The target is a DUF5318 family protein from Corynebacterium.

Target sequence: MTGVSWTETRNHQLDRQRLLAEYRRGEISAEELRQSSRRLIDAADFHGEPQVRPCPLCGKRTLKNVIWIFGDNLGKIAGTARSRREVEALAETYGDITAHIVEVCVHCRWNVLLREMLVRVGSGTSKPRVEEK

Starting minibinder sequence: SLEKEFEELLDEYRKNSSSMSNEEVRALFSKIKSIDEELERRGRSKYRIIAIYVGGRITLAFFPIRNQ

Here is the predicted structure of the unmutated complex.
């Protein structure tokens, strides 16, 4: 990963926990949580990284993590799922990319945003510049 | 107030979302989350917010919260 950095800009894990607690209390229906499009499911099947933990809704081992990319600089390729390697190559070509790491169940269509990341290319941006410890 | 700012951004999303670009929705989501995080810290959040990925679009769903 020379010259490309991935910086977390927001972590959504607590939001995931709260949402599931509300679901277990009957405050949100499973239908409201199962909103993956067919396109997202297809992308997860093709590009997704399998996860060992079971789907919190259906209990099956069908979770995948998918990287979705965004940015005005990406034109038609914005809103597509990409491998990590592809995202880094695109960042080298087009500049900064916003990446969303999305957990998807390909069986029951559960999905949730886990992390937002900024993907950048630049001399020295991948090197530590601080001695704070 | 933070509650008023949140409601104004939510209203902006509701009225304009179908015409917004992906980056515009992402940017608005970021603003909404910043305000919601402050409201959450103060125990005043009114909605649980979910980002949903549809085709090349990010969409937002808002679910009312029962606790103050």
């Amino acid at each position: 990963m020379t010259g490309v950095s991935w910086t977390e800009t927001r972590n959504h894990q607590l939001d995931r926990q709260r949402l599931l607690a509300e679901y277990r209390r009957g405050e949100i229906s499973a239908e409201e949580l199962r909103q993956s499009s067919r396109r997202l499911i297809d992308a997860a099947d093709f590009h997704g990284e399998p996860q060992v933990r079971p789907c919190p809704l259906c209990g099956k081992r069908t979770l995948k993590n998918v990287i979705w990319i965004f940015g005005d600089n990406l034109g038609k390729i914005a809103g597509t799922a990409r491998s990590r390697r592809e995202v880094e190559a695109l960042a080298e070509t087009y500049g900064d990319i916003t990446a969303h790491i999305v957990e998807v169940c390909v069986h029951c269509r559960w999905n949730v945003l886990l992390r937002e990341m900024l993907v950048r290319v630049g001399s020295g941006t991948s090197k530590p510049r601080v001695e704070e410890k | 107030s933070l509650e008023k700012e949140f409601e104004e951004l939510l209203d902006e999303y509701r009225k304009n979302s179908s015409s917004m670009s992906n980056e515009e929705v992402r940017a608005l989501f970021s603003k909404i989350k910043s305000i919601d995080e402050e409201l959450e810290r103060r125990g005043r959040s009114k909605y649980r917010i979910i980002a949903i990925y549809v085709g090349g679009r990010i969409t937002l769903a808002f679910f009312p919260i029962r606790n103050q």

All structures and outcomes described here are computed from predicted models of the interface, and none is measured.

## Variant 1

The binder changes I50N, Y53G and F63L together score far below the starting design, which remains the parent. In the parent, I50 rests against target L19, and F63 against target I28 and E32. Y53 hydrogen-bonds to target H100 and contacts V102 and L113. The variant cannot be placed reliably, but all three changes remove nonpolar surface, a plausible cause of the drop.

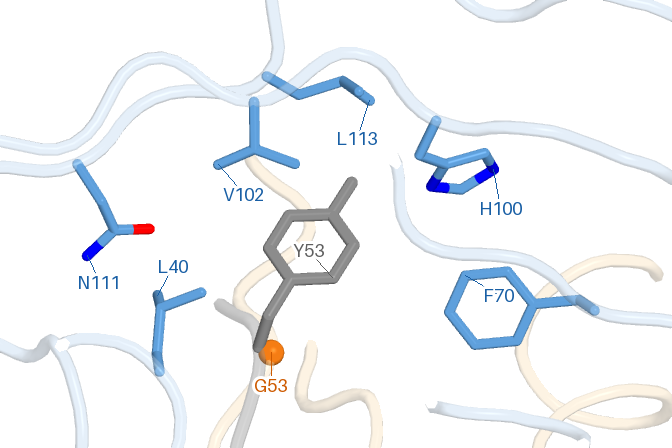
Y53G overlaid on the parent's pose, with the old side chain gray, the new residue orange and target residues, including H100, V102 and L113, blue. In every panel, a dashed line is a polar contact in that particular model; only those that persist from model to model count as bonds in the text.

## Variant 2

K33F alone is predicted to diminish binding greatly. The parent's K33, in helix 2, lies against target R10 and H12's neighborhood, touching R10 and forming a salt bridge with target D15. Phenylalanine cannot keep that charge pair, which may matter in this parent, although the variant's own contacts are uncertain.

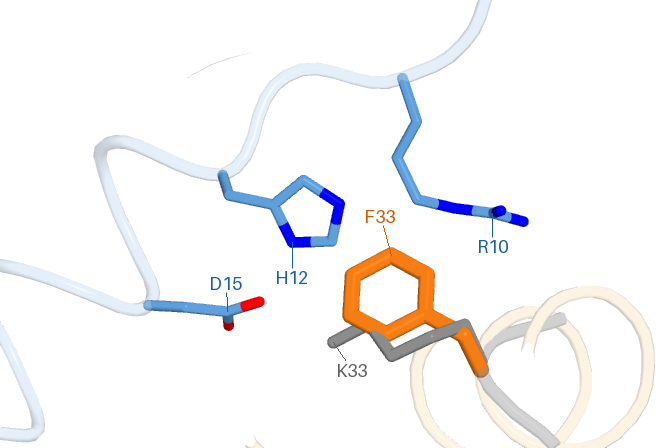
K33F overlaid on the parent's pose, beside target R10, H12 and D15.

## Variant 3

Pairing E23K with K33F is computed to be strongly unfavorable. Binder E23 only grazes target G71 and D72. A lysine there might complement the acidic D72, yet it does not rescue K33F, and the complex again has no dependable model.

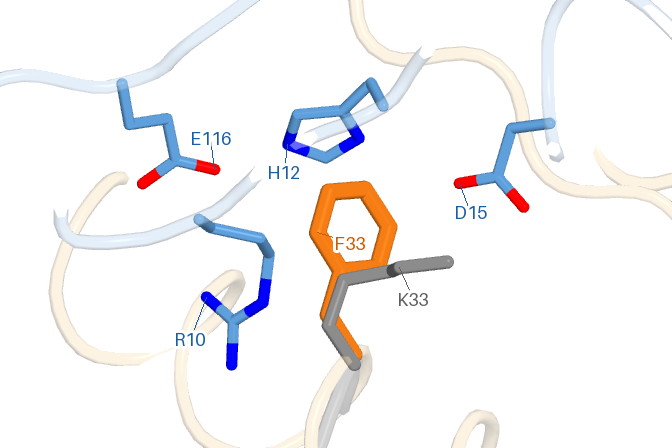
K33F on the parent's pose, with target R10, H12, D15 and E116.

## Variant 4

With A51F and I52Y, computed binding goes down. Both sit in binder strand 1, where A51 lightly contacts target N111 and L113, and I52 leans on target Q35. Two adjacent aromatic rings may crowd the strand away from the target, but the variant's placement is too uncertain to confirm this.

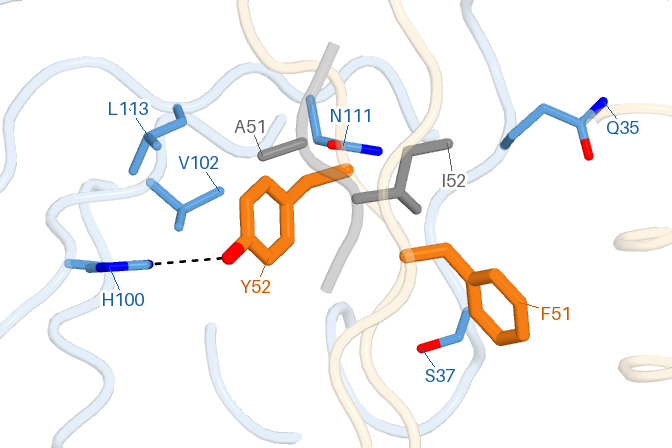
A51F and I52Y near target Q35, N111 and L113.

## Variant 5

The combination of S21R, F29N and R48Y is predicted to be deleterious. In the parent, loop residue S21 makes no lasting contact, F29 lies against target H12 and L113, and R48 forms a salt bridge with target E22. The new arrangement is unresolved, so lost nonpolar contact and a lost charge pair are both possible causes.

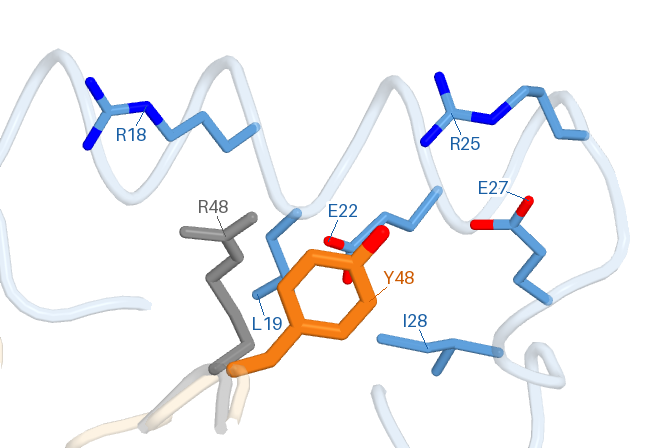
R48Y on the parent's pose, near target R18, L19 and E22.

## Variant 6

F29M, S45K and A61K together are predicted to boost binding, and this variant becomes the parent. M29 keeps the contact with target L113 but gives up H12. The lysines, at previously unengaged positions, just reach target D15 and E32, respectively, and may add favorable electrostatics. Binder A51 also gains a backbone-to-backbone hydrogen bond with target L113, while binder E23 and R26 pick up target F70 and H100. No single change can be credited.

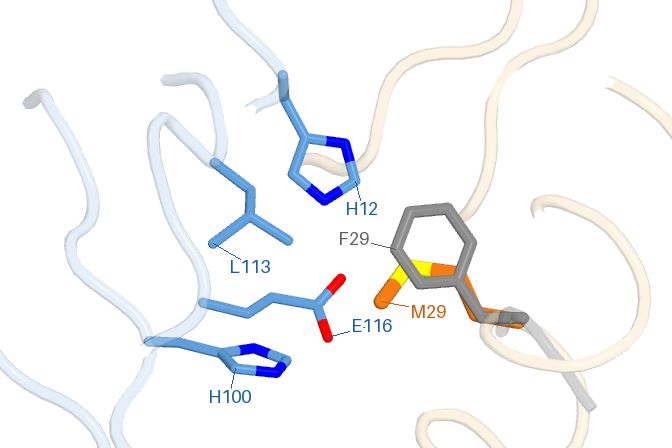
F29M with target H12, H100, L113 and E116.

## Variant 7

Computed binding falls sharply with Y53A and G56Y. The parent's Y53 sits against target W68 and V102 and hydrogen-bonds to H100, whereas its G56 only skims target S37 and W68. Alanine lacks both the ring and the hydroxyl, and replacing glycine may strain the loop. Neither explanation can be checked without a trustworthy bound model.

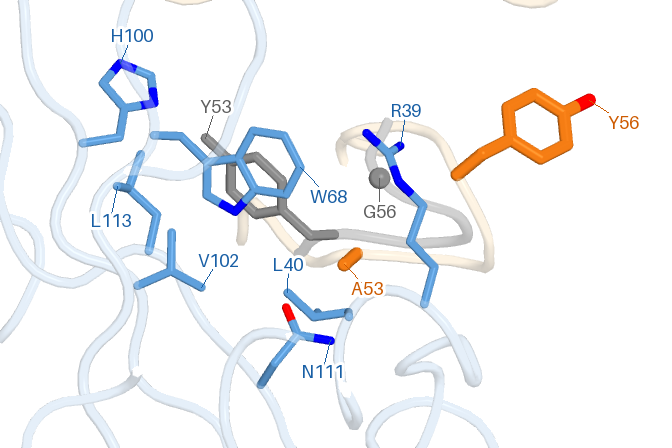
Y53A and G56Y on the parent's pose, with target W68, H100 and V102.

## Variant 8

The variant carrying R48F, I52F and Y53I scores far below the parent. Binder R48 had formed salt bridges with target D15 and E22, and I52 had contacted target Q35 and N111. The new contacts are undetermined, but these nonpolar side chains can supply neither the salt bridges nor the hydrogen bond from Y53 to target H100.

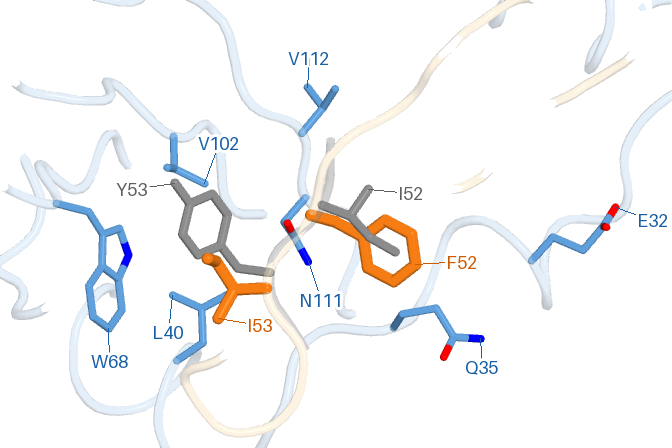
Y53I and I52F on the parent's pose, among target Q35, W68, V102 and N111.

## Variant 9

E40D, G55W and I65N are jointly computed to be highly unfavorable. In the parent, E40 pairs with target R18, the G55 backbone hydrogen-bonds to target S37, and I65 has no consistent partner. The shorter aspartate may fall short of R18, and tryptophan may distort the loop, though the prediction settles on no clear binding mode.

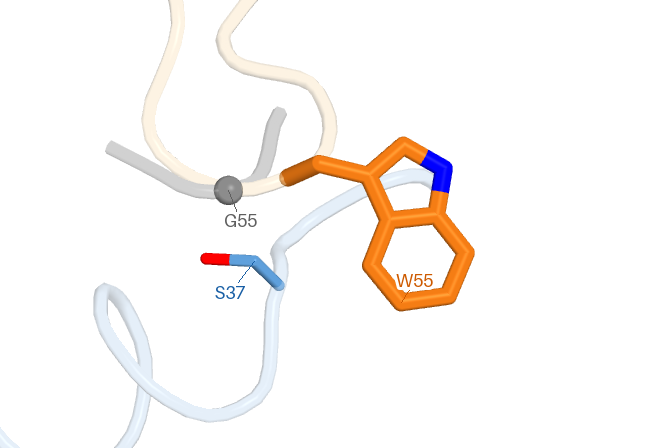
G55W beside target S37.

## Variant 10

With E23N and K33F, computed binding goes up substantially, and both changes carry forward. N23 keeps the hydrogen bond to the backbone of target G71 while removing a negative charge next to target D72. F33 lies against target R10 and H12, both suitable partners for an aromatic ring, without the former salt bridge to D15. Binder N22 gains target A78 and binder R26 pairs with target E116, while binder M29 leaves target L113.

The contrast with variants 2 and 3 suggests that K33F depends on its context, whether E23N, the changes from variant 6 or both.

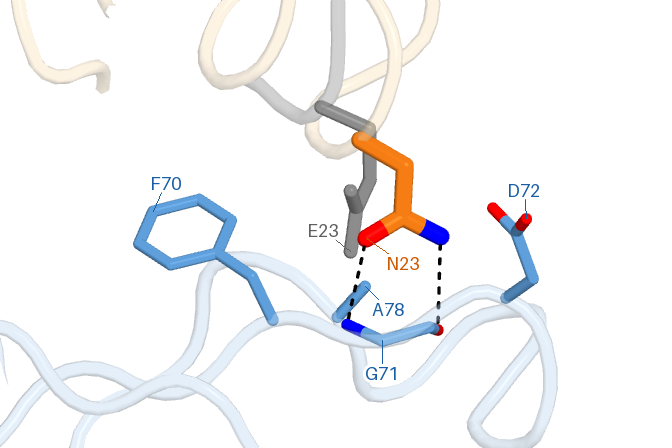
E23N with target F70, G71, D72 and A78.

## Variant 11

N23L with R48W is predicted to be severely deleterious. Leucine's side chain cannot replace the hydrogen bond from N23 to target G71, and tryptophan cannot replace the salt bridge from R48 to target E22. Either loss could contribute, as the variant has no well-defined position on the target.

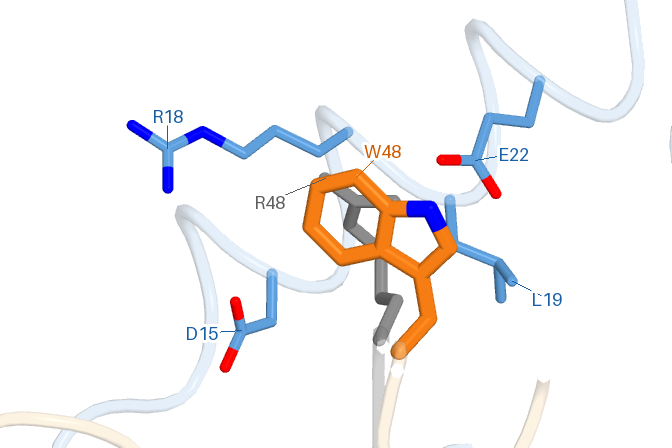
R48W on the parent's pose, with target D15, R18, L19 and E22.

## Variant 12

I50M and F63L together score below the parent. M50 retains target L19 and trades V112 for L33. Where F63 covered target L19, I28 and E32, the smaller L63 reaches only I28. Reduced coverage of this patch may outweigh the contacts that binder M29 gains with target H100 and L113.

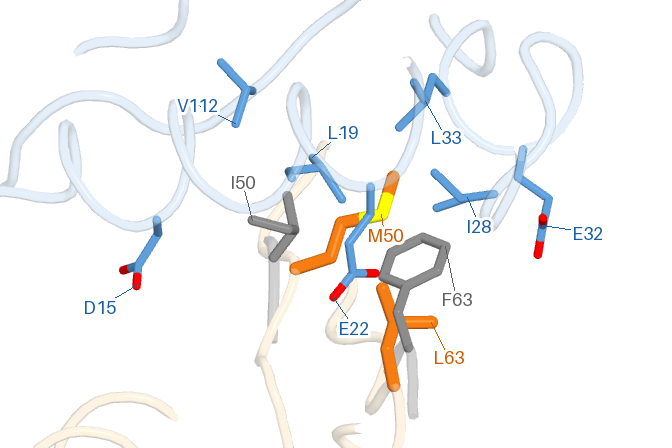
I50M and F63L among target L19, I28, E32, L33 and V112.

## Variant 13

R26S plus S30K is predicted to diminish binding markedly. S26 still meets target F70 but loses T98, H100 and the salt bridge to E116. Binder position 30 exchanges a hydrogen bond to target R10 for one to T98 and a contact with E116. Binder S34 also releases target R10, and binder N22 releases target A78, suggesting a broader loosening of helix 2.

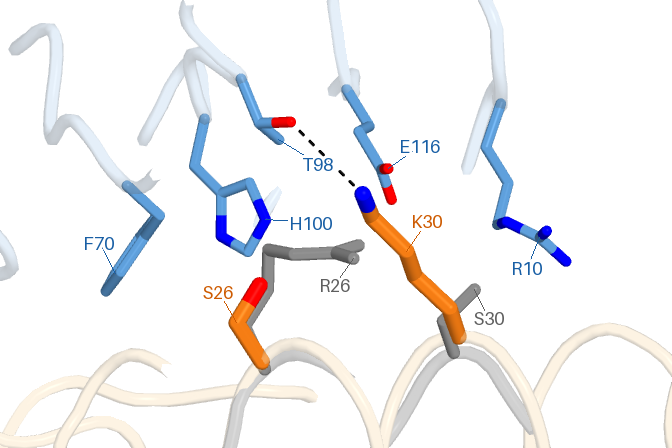
R26S and S30K with target R10, F70, T98, H100 and E116.

## Variant 14

Computed binding drops steeply when E37H, Y53Q and F63M are combined. The parent's E37 forms a salt bridge with target R10, its Y53 nestles against target L40, W68 and V102, and its F63 covers target L19, I28 and E32. Removing an acid and two rings probably weakens several sites, although the resulting geometry is uncertain.

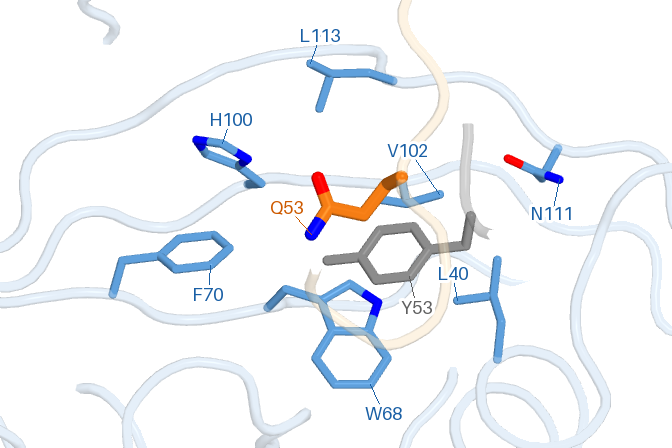
Y53Q among target L40, W68, H100 and V102.

## Variant 15

A51L and R66K together score far below the parent. L51 still touches target L113, but the hydrogen bond between their backbones disappears, possibly because the larger side chain holds the strands apart. K66, like R66, merely brushes target E27. Binder N22 and S30 also lose their hydrogen bonds to target A78 and R10.

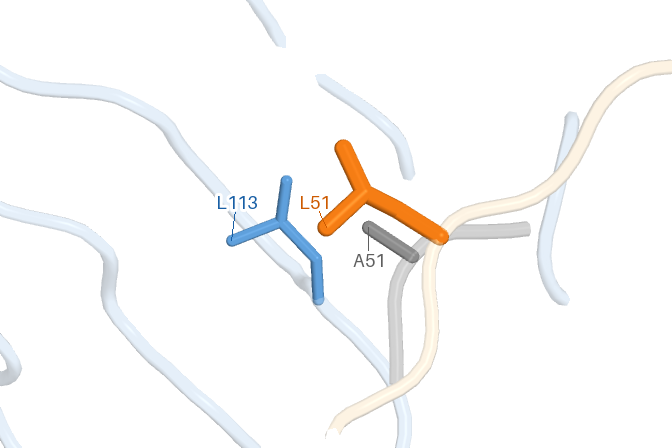
A51L beside target L113.

## Variant 16

F33M with I65T is computed to be very unfavorable. M33 contacts target R10 and H12 just as F33 does, position 65 stays unengaged, and binder M29 regains target L113. These contacts do not explain the drop. One possibility is that a flat ring suits the arginine and histidine better than a flexible chain.

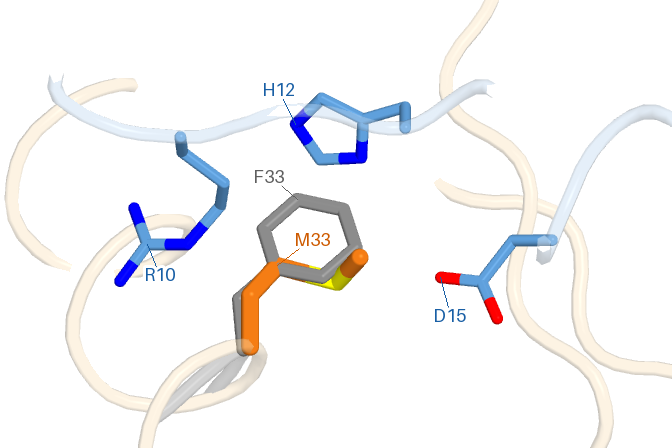
F33M with target R10, H12 and D15.

## Variant 17

S34Q and I52Q together are predicted to be neutral, and the parent is retained. Q34 loses the serine's hydrogen bond to target R10. Q52 gives up target Q35 but hydrogen-bonds to the backbones of target L33 and N111. Elsewhere, binder I49 gains a backbone hydrogen bond to target D15, and binder R26 loses its salt bridge. Gains and losses may cancel.

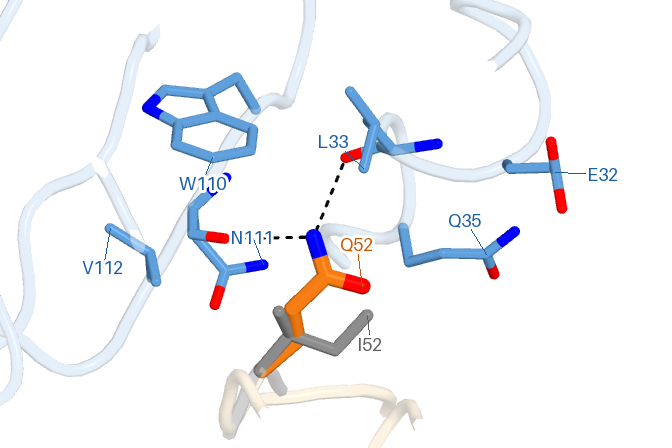
I52Q near target L33, Q35 and N111.

## Variant 18

R26L alone is predicted to be beneficial and enters the parent. Leucine keeps the contact with target F70, a good nonpolar match, while giving up T98, H100 and the E116 salt bridge. Binder N22 loses target A78 and G79, but binder I50 and I52 both gain target L33, and the I49 backbone hydrogen-bonds to target D15. The benefit may therefore come partly from closer seating of strand 1.

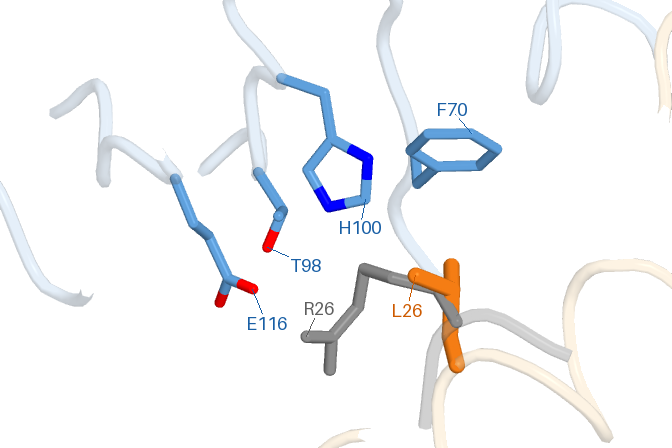
R26L with target F70, T98, H100 and E116.

## Variant 19

M29L with D36E sends computed binding far down. L29 keeps only a marginal contact with target H100, and E36, like D36, places a negative charge near target D15. The binder shifts, with its N22 moving from target F70 to A78 and its R48 no longer resting against target D15 and R18. The small local differences do not readily explain this movement.

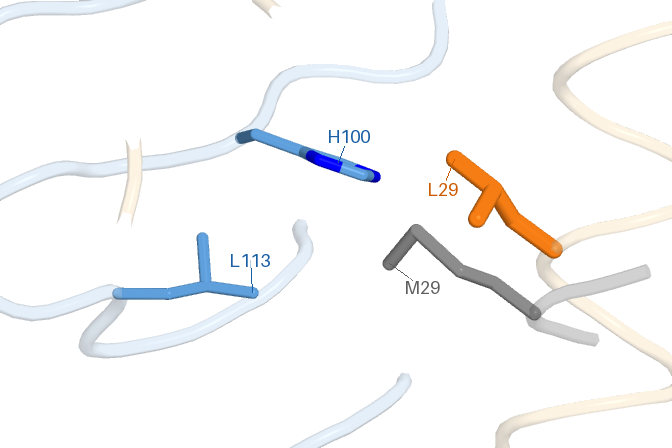
M29L near target H100 and L113.

## Final design and target preferences

Variant 18 is the best design overall and scores far above the start. It carries E23N, R26L, F29M, K33F, S45K and A61K, and its interface is predicted with confidence.

Final sequence: SLEKEFEELLDEYRKNSSSMSNNEVLALMSKIFSIDEELERRGRKKYRIIAIYVGGRITLKFFPIRNQ

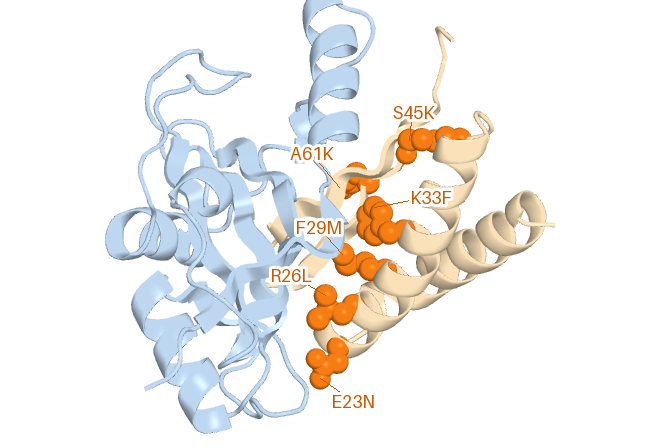
The final complex, with the target pale blue, the binder pale orange and side chains that differ from the start as orange spheres.

The predictions favor a binder whose strand 1 lies close against the target. A small A51 accompanies backbone pairing with target L113, and Y53 supplies a ring for target W68, F70 and V102 and a hydrogen bond to H100. Nonpolar I50 and aromatic F63 cover target L19 and L33. Position 52 accepts isoleucine or, alongside S34Q, glutamine.

On helix 2, the predictions favor leucine at 26 against target F70 and, in the later designs, phenylalanine at 33 against target R10 and H12 together with a neutral, polar N23. Complementary charges surround these contacts: binder E37 and E40 pair with target R10 and R18, and binder K45 and R48 with target D15 and E22.

The predictions disfavor variants that remove the ring at binder position 53 or 63, enlarge A51, put aromatics in place of R48 or the loop glycines 55 and 56, or introduce K33F alone into the starting design. Most of these preferences are inferred from combined changes, and R26L is the only gain traced to a single change.